The target is the toxin RelE from Embleya, or possibly one domain of it: MSYLVVYDAPAARQKAGLPQPAVAALNDLESALERDPWSVGGRMHSGLKTMREVAFGAFGFITFVIEDNRVRVSVMNVVWTG

The starting nanobody, numbered sequentially along its chain: QVQLQESGGGLVQAGGSLRLSCAASGITSSNYLVAWYRQTPGKQRERIAIIFLFGYTFYVDSVKGRFTISRDDAKNTMYLQMNSLIPEDTAVYYCNLFLLRGGSIDDFWGRGTQVTVSS

A model of the two together, with the target as the first chain:
């Protein structure tokens, strides 16, 4: 089963501003999310287990929601602190 | 406008502990990440700890196991608990906050607080 990874409007804007090393690292994370978003590690929101944050690369993290009923991952934030 | 106020620095003997606080004012949400940096004279600032929105944390190896970053979203305050202090921890400590608004990311810095560890 392959999940569709989508970005909401704020996250899409954040993604567009990433430097090339961040883009490469995010692409690797996207592939992992497509295969199994439940297995990528990171931290779940205390009030909602489908809402998660995970690191990518040396300086990045995303927040996302797993929507099993739609076989979809919705990314809400993309942050690069480097 | 966002302002960060650090407190809790001072002089402490090696092996001792300190707790730094960083209080944020002028923000209306908990949609931010927070980091602690430190700087010794003649060196670049070093990020030593960062905490993300849901509590995910990273530490540099030199402080891992001794320092703990945490946040209290109700107070918009973040903390750095520093245990087992050594003279090499002597530095100015700065808090840094990344505020997420829609698609923008704005960062803010505190003025810093001095920590001095005597042998």
């Amino acid at each position: 089963m392959s999940y569709l990874v989508v970005y909401d409007a704020p996250a899409a804007r954040q993604k567009a501003g990433l430097p090339q090393p961040a883009v490469a690292a995010l692409n690797d994370l996207e592939s992992a999310l497509e295969r199994d978003p439940w297995s990528v590690g990171g931290r779940m929101h205390s009030g909602l287990k489908t809402m998660r944050e995970v690191a990518f690369g040396a300086f990045g993290f995303i927040t996302f929601v797993i929507e099993d009923n739609r076989v979809r991952v919705s990314v809400m934030n993309v942050v690069w602190t480097g | 406008q966002v302002q960060l106020q650090e407190s809790g620095g001072g002089l402490v003997q090696a092996g001792g502990s300190l707790r730094l606080s960083c209080a944020a004012s002028g923000i209306t949400s908990s949609n931010y990440l927070v980091a602690w940096y430190r700087q010794t004279p003649g060196k670049q600032r070093e990020r030593i700890a960062i905490i993300f929105l849901f509590g995910y944390t990273f530490y540099v190896d030199s402080v891992k196991g001794r320092f703990t970053i945490s946040r209290d979203d109700a107070k918009n305050t973040m903390y750095l608990q520093m245990n087992s202090l050594i003279p090499e921890d002597t530095a100015v400590y700065y808090c840094n906050l990344f505020l997420l608004r829609g698609g923008s990311i704005d960062d803010f810095w505190g003025r810093g607080t001095q920590v001095t560890v005597s042998s």

All structures and binding changes described here come from computation, not from measurement.

What does L53Y do to binding? The binder's Leu53, in CDR2, rests against target Phe61 and makes a backbone hydrogen bond to target Glu53.

Prediction: The mutant binds far more weakly than the starting design, which remains the running best. No reliable bound structure emerges, so it is only an inference that tyrosine is too bulky here.

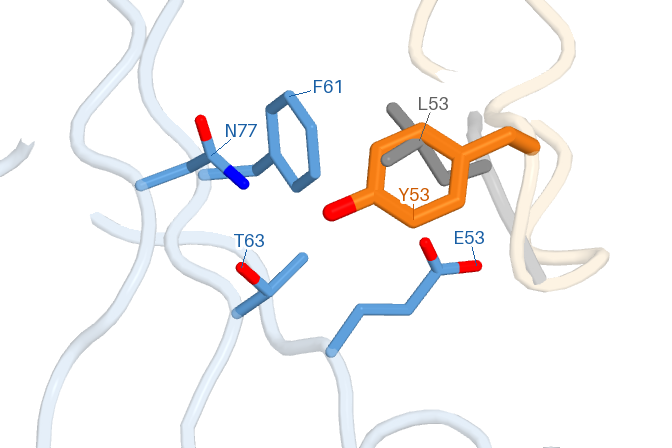
L53Y overlaid on the earlier pose near target Glu53, Phe61, Thr63 and Asn77, with the old side chain gray, the new one orange and target residues blue. Only one of the repeated predictions is pictured each time, with dashes for its possible hydrogen bonds; some don't hold up in repeat predictions, and the text doesn't count them.

How does F52M fare? The binder's Phe52, also in CDR2, lies against target Phe61.

Prediction: Predicted affinity increases, and this mutant becomes the running best. Met52 touches target Glu53 as well as Phe61, while binder Ile50 gains contact with Phe61 and binder Leu53 loses it. A flexible hydrophobic chain may fit beside the target's ring better than a second rigid ring does.

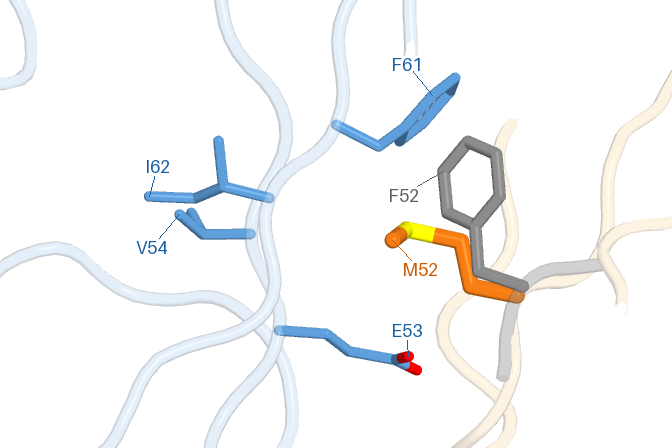
F52M with target Glu53, Val54, Phe61 and Ile62.

What follows from F54W/I105L? In CDR2, Phe54 nestles among target Met44, His45, Met51, Arg52, Glu53 and Thr63, with a backbone hydrogen bond to Glu53. In CDR3, Ile105 touches target Gln14 and Val79.

Prediction: The pair is predicted to weaken binding greatly and is dropped. The mutant cannot be placed on the target with confidence. Tryptophan might crowd the pocket, but either mutation could be responsible.

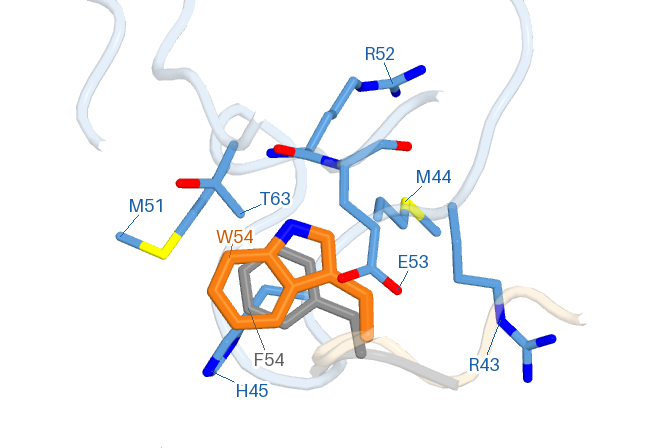
F54W overlaid on the earlier pose, with target residues including Met44, His45, Met51 and Thr63.

What if F54L puts an aliphatic side chain into that same pocket around target Met44 and Met51?

Prediction: This is a much poorer predicted binder, so Phe54 stays. How the mutant would sit is uncertain. Hydrophobicity alone seems insufficient, and the pocket may need the size and flat face of a phenyl ring.

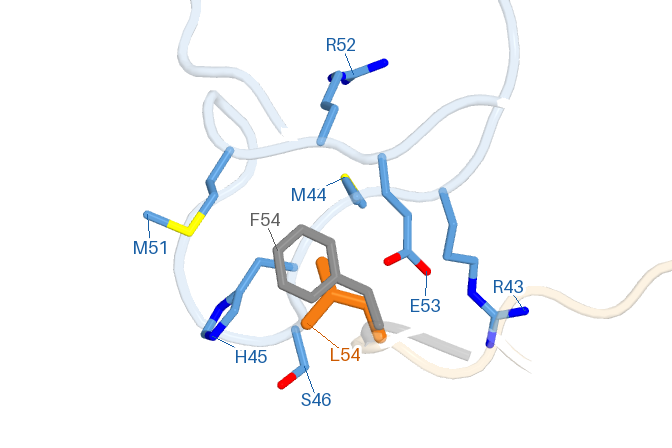
F54L overlaid on the earlier pose, with target residues including Met44, His45, Met51 and Arg52.

How does L53R/Y56N compare with the running best? Both CDR2 residues make backbone hydrogen bonds to target Glu53, and Tyr56 also lies against target Gly42, Arg43, Glu53 and Ala55.

Prediction: Predicted affinity decreases sharply, and neither mutation is kept. There is no dependable structure to interpret. Asparagine offers less packing surface than tyrosine, and arginine adds length and charge, but their effects cannot be separated.

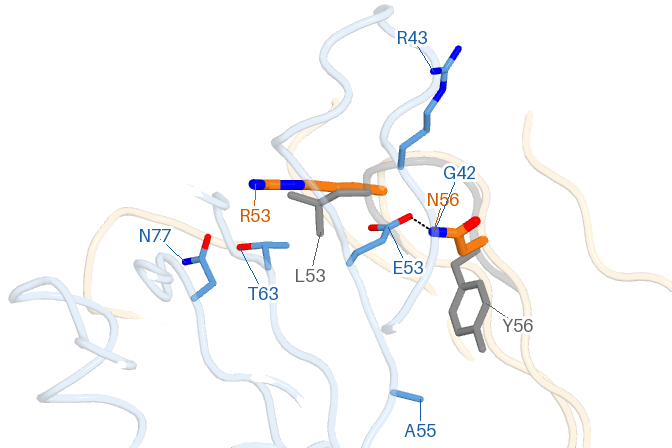
L53R/Y56N with target Gly42, Arg43, Glu53, Ala55, Thr63 and Asn77.

What happens with F54H, which puts a different aromatic ring where binder Phe54 meets target Met44, His45 and their neighbours?

Prediction: The mutant is predicted to bind much more weakly and is set aside. Its placement is unresolved. Histidine is flat, but it is smaller and more polar than phenylalanine, which probably suits a methionine-lined pocket poorly.

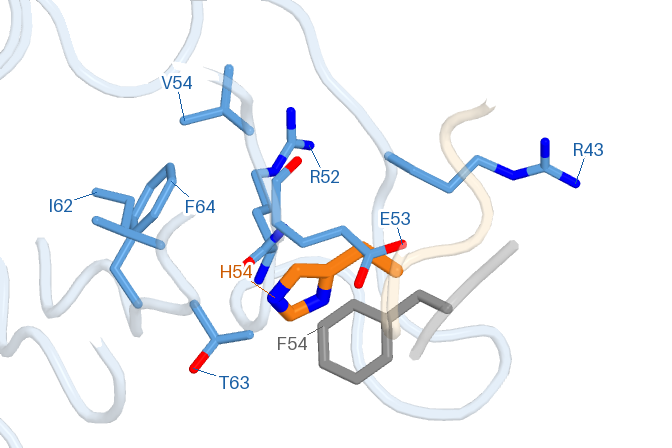
F54H overlaid on the earlier pose, with target residues including Arg43, Arg52, Glu53 and Thr63.

What is the effect of I105N? The binder's Ile105 leans on target Gln14 and Val79.

Prediction: The mutation is predicted to weaken binding, so isoleucine is retained. Asn105 makes no lasting contact, binder Leu33 loses target Phe61, and binder Phe54 loses target Thr63. A polar amide probably cannot replace the hydrophobic packing against Val79.

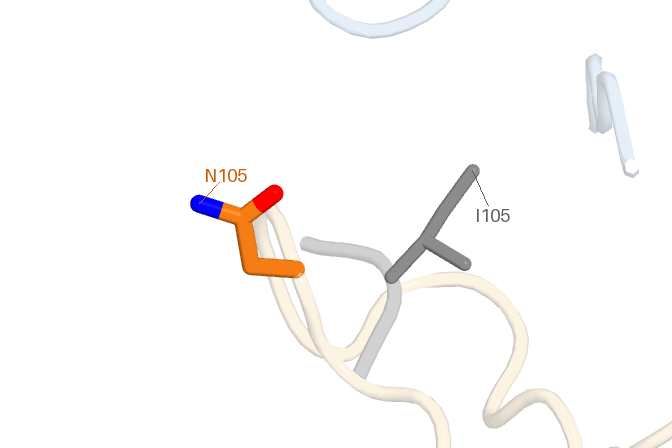
I105N with the old binder overlaid on the new pose and no target residue near enough to draw.

Does F58L change anything? The binder's Phe58, in CDR2, has no consistent contact with the target.

Prediction: The mutant is predicted to bind more tightly, and F58L joins F52M in the running best. Leu58 reaches target Phe61, although the binder's framework Arg47 loses a hydrogen bond to the backbone of target Ala58. The smaller, branched side chain may settle more easily into the hydrophobic cluster around Phe61.

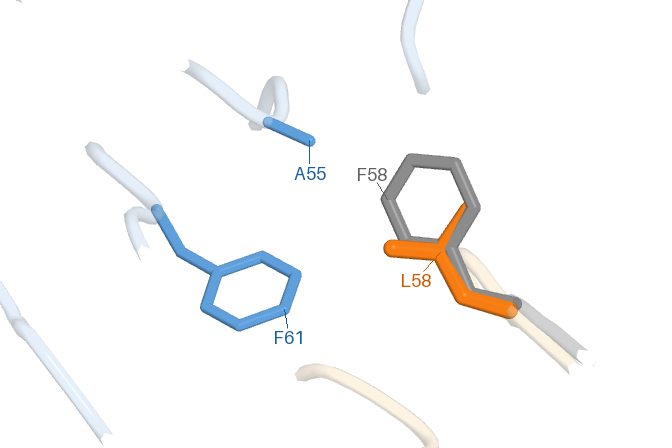
F58L with target Ala55 and Phe61.

Where does L53R/L58M lead? Binder Leu53 makes a backbone hydrogen bond to target Glu53, and binder Leu58 now touches target Phe61.

Prediction: Predicted affinity decreases steeply, leaving the running best unchanged. No trustworthy complex results. Both mutants carrying L53R fare badly, which casts suspicion on the arginine, but neither tests it alone.

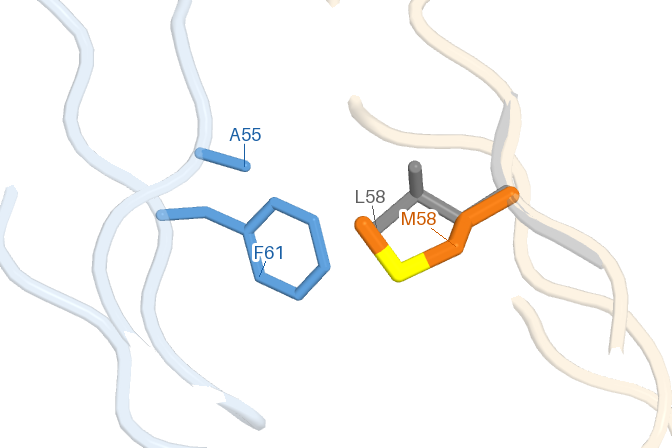
L58M overlaid on the earlier pose beside target Ala55 and Phe61.

What does G103Y/D107Q in CDR3 do? Gly103 only grazes target Pro10, Arg13 and Gln14, and Asp107 has no regular partner on the target.

Prediction: The pair is predicted to strengthen binding, and both mutations enter the running best. Tyr103 lies against Ala9, Pro10 and Arg13 on a target helix, while Gln107 forms no stable contact. The backbone hydrogen bond of binder Gly102 shifts from target Arg13 to Gln14. The ring's added packing is a plausible explanation, though removing the negative charge at 107 may also contribute.

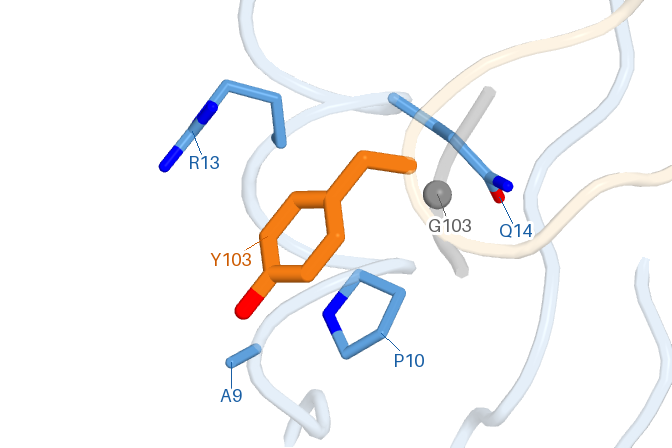
G103Y with target Ala9, Pro10, Arg13 and Gln14.

How does the binder respond to L33M/L58V? Leu33, in CDR1, touches target Phe61 and Val79, and binder Leu58 also meets Phe61.

Prediction: The result is a far poorer predicted binder, and both leucines stay. Met33 keeps the same partners, whereas Val58 only brushes target Ala55 and Phe61. Valine may be too short to pack well, though a cost from methionine cannot be excluded.

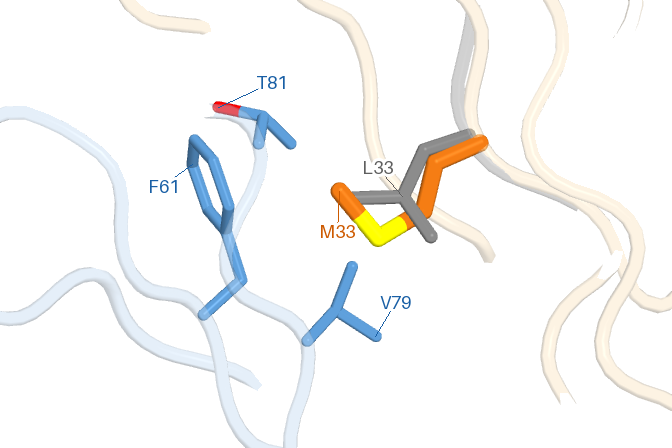
L33M with target Phe61, Val79 and Thr81.

What comes of L100A? Leu100, in CDR3, sits against target Asn77 and Val79.

Prediction: The mutant is predicted to bind far more weakly and is not carried forward. Ala100 hardly reaches Asn77 and no longer touches Val79. Binder Phe98 picks up contact with Val79, while binder Phe54 loses target Thr63. Leucine probably covers this target strand in a way that a methyl group cannot.

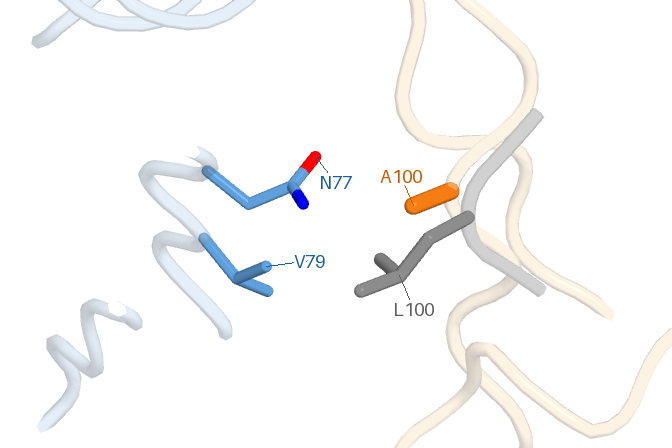
L100A with target Asn77 and Val79.

How does L33F fare, placing a ring where binder Leu33 contacts target Phe61 and Val79?

Prediction: There is a large decrease in predicted affinity, so Leu33 remains. Phe33 keeps both partners and adds target Thr81, but binder Leu58 loses Phe61 and binder Leu100 loses Val79. The bigger ring seems to gain its contact at the expense of its neighbours' packing.

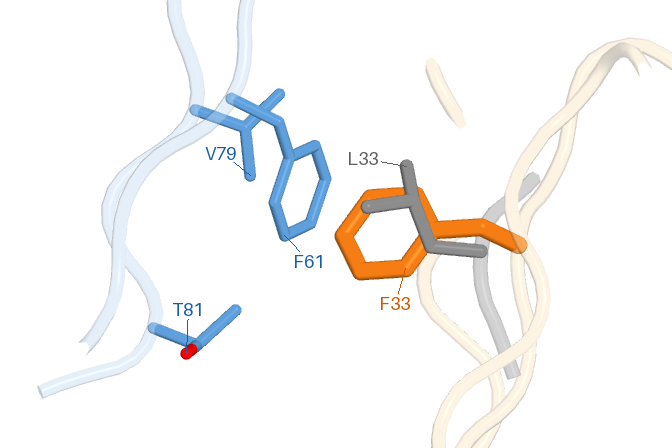
L33F with target Phe61, Val79 and Thr81.

What about F54W/Y103E? Binder Phe54 occupies the pocket around target Met44 and Met51, and binder Tyr103 covers target Ala9, Pro10 and Arg13.

Prediction: Together they are predicted to weaken binding severely, and the running best stands. Trp54 retains the backbone hydrogen bond and the pocket contacts except Met44. Glu103 touches Arg13 and forms a salt bridge with it, but gives up Ala9 and Pro10. Lost packing at either site could outweigh the new charge pair.

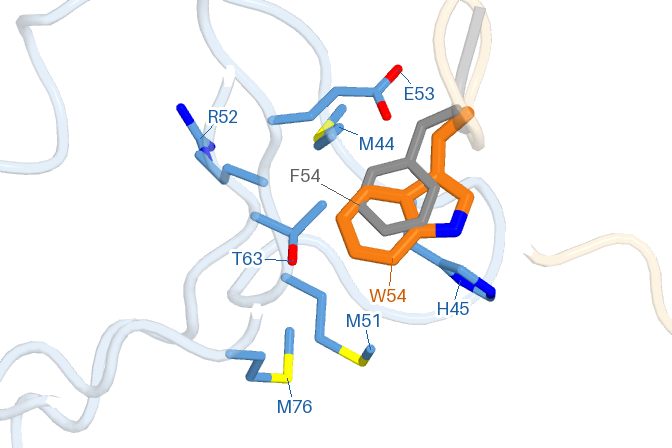
F54W with target residues including Met44, His45, Met51, Glu53 and Thr63.

What does Y103K do on its own, replacing the binder ring that lies on target Ala9, Pro10 and Arg13?

Prediction: The mutant is a poorer predicted binder, and tyrosine is kept. Lys103 packs only against Arg13, bringing like charges together, and binder Phe54 loses target Thr63. Repulsion and reduced coverage of the helix are both likely costs.

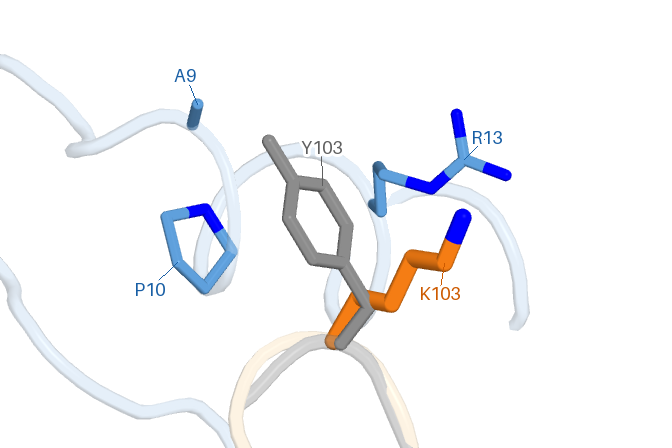
Y103K with target Ala9, Pro10 and Arg13.

What results from M52N/F54V? Binder Met52 touches target Glu53 and Phe61, while binder Phe54 fills its pocket and hydrogen-bonds through the backbone to Glu53.

Prediction: Predicted affinity decreases greatly, and the mutant is discarded. No convincing bound arrangement is found. Both mutations remove hydrophobic surface, and a cost from valine would agree with the other replacements of Phe54, but the share of each is unknown.

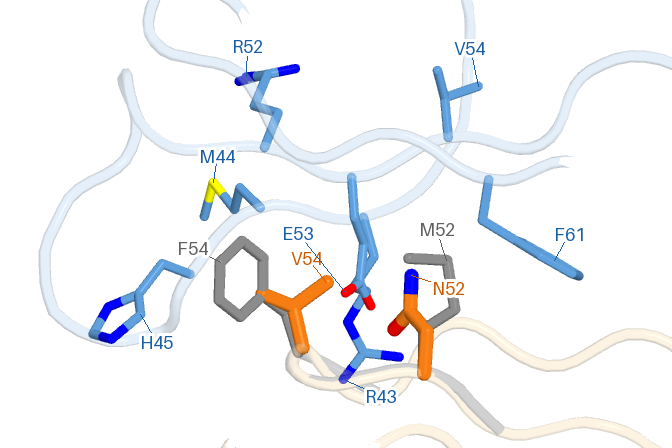
M52N/F54V overlaid on the earlier pose, with target residues including Met44, His45, Glu53 and Phe61.

The best design overall is F52M/F58L/G103Y/D107Q, which has a confidently modelled interface and is predicted to bind far more tightly than the starting nanobody.

Its sequence: QVQLQESGGGLVQAGGSLRLSCAASGITSSNYLVAWYRQTPGKQRERIAIIMLFGYTLYVDSVKGRFTISRDDAKNTMYLQMNSLIPEDTAVYYCNLFLLRGYSIDQFWGRGTQVTVSS

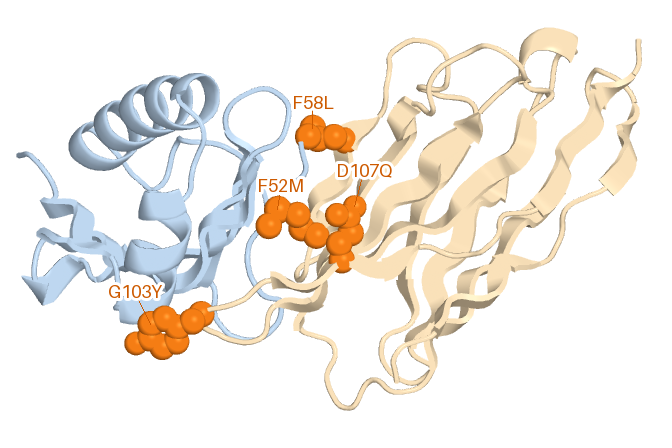
The whole final complex, with the target pale blue, the binder pale orange and the side chains that differ from the start as orange spheres.

Against this target, the predictions favor a CDR2 whose residues 53 to 56 make backbone hydrogen bonds to target Glu53, with phenylalanine at binder position 54 filling the pocket around target Met44, His45 and Met51. Leucine or histidine there is very costly, and tryptophan and valine, tried only alongside other mutations, appear only in much poorer predicted binders. Binder Leu53 is best retained, as is Tyr56, though the evidence for that tyrosine comes from a double mutant.

Around target Phe61 and Val79, the predictions favor medium-sized, nonaromatic hydrophobic side chains: binder Met52 and Leu58 on Phe61, Leu100 and Ile105 on Val79, and Leu33 bridging the two. Phenylalanine at 33, 52 or 58, alanine at 100 and asparagine at 105 all lower predicted affinity.

On the target helix carrying Ala9, Pro10 and Arg13, the favored design presents tyrosine at binder position 103, introduced together with Gln107, and avoids a positive charge beside Arg13. Across the interface, an added contact or salt bridge does not ensure tighter predicted binding when existing packing is lost along with it.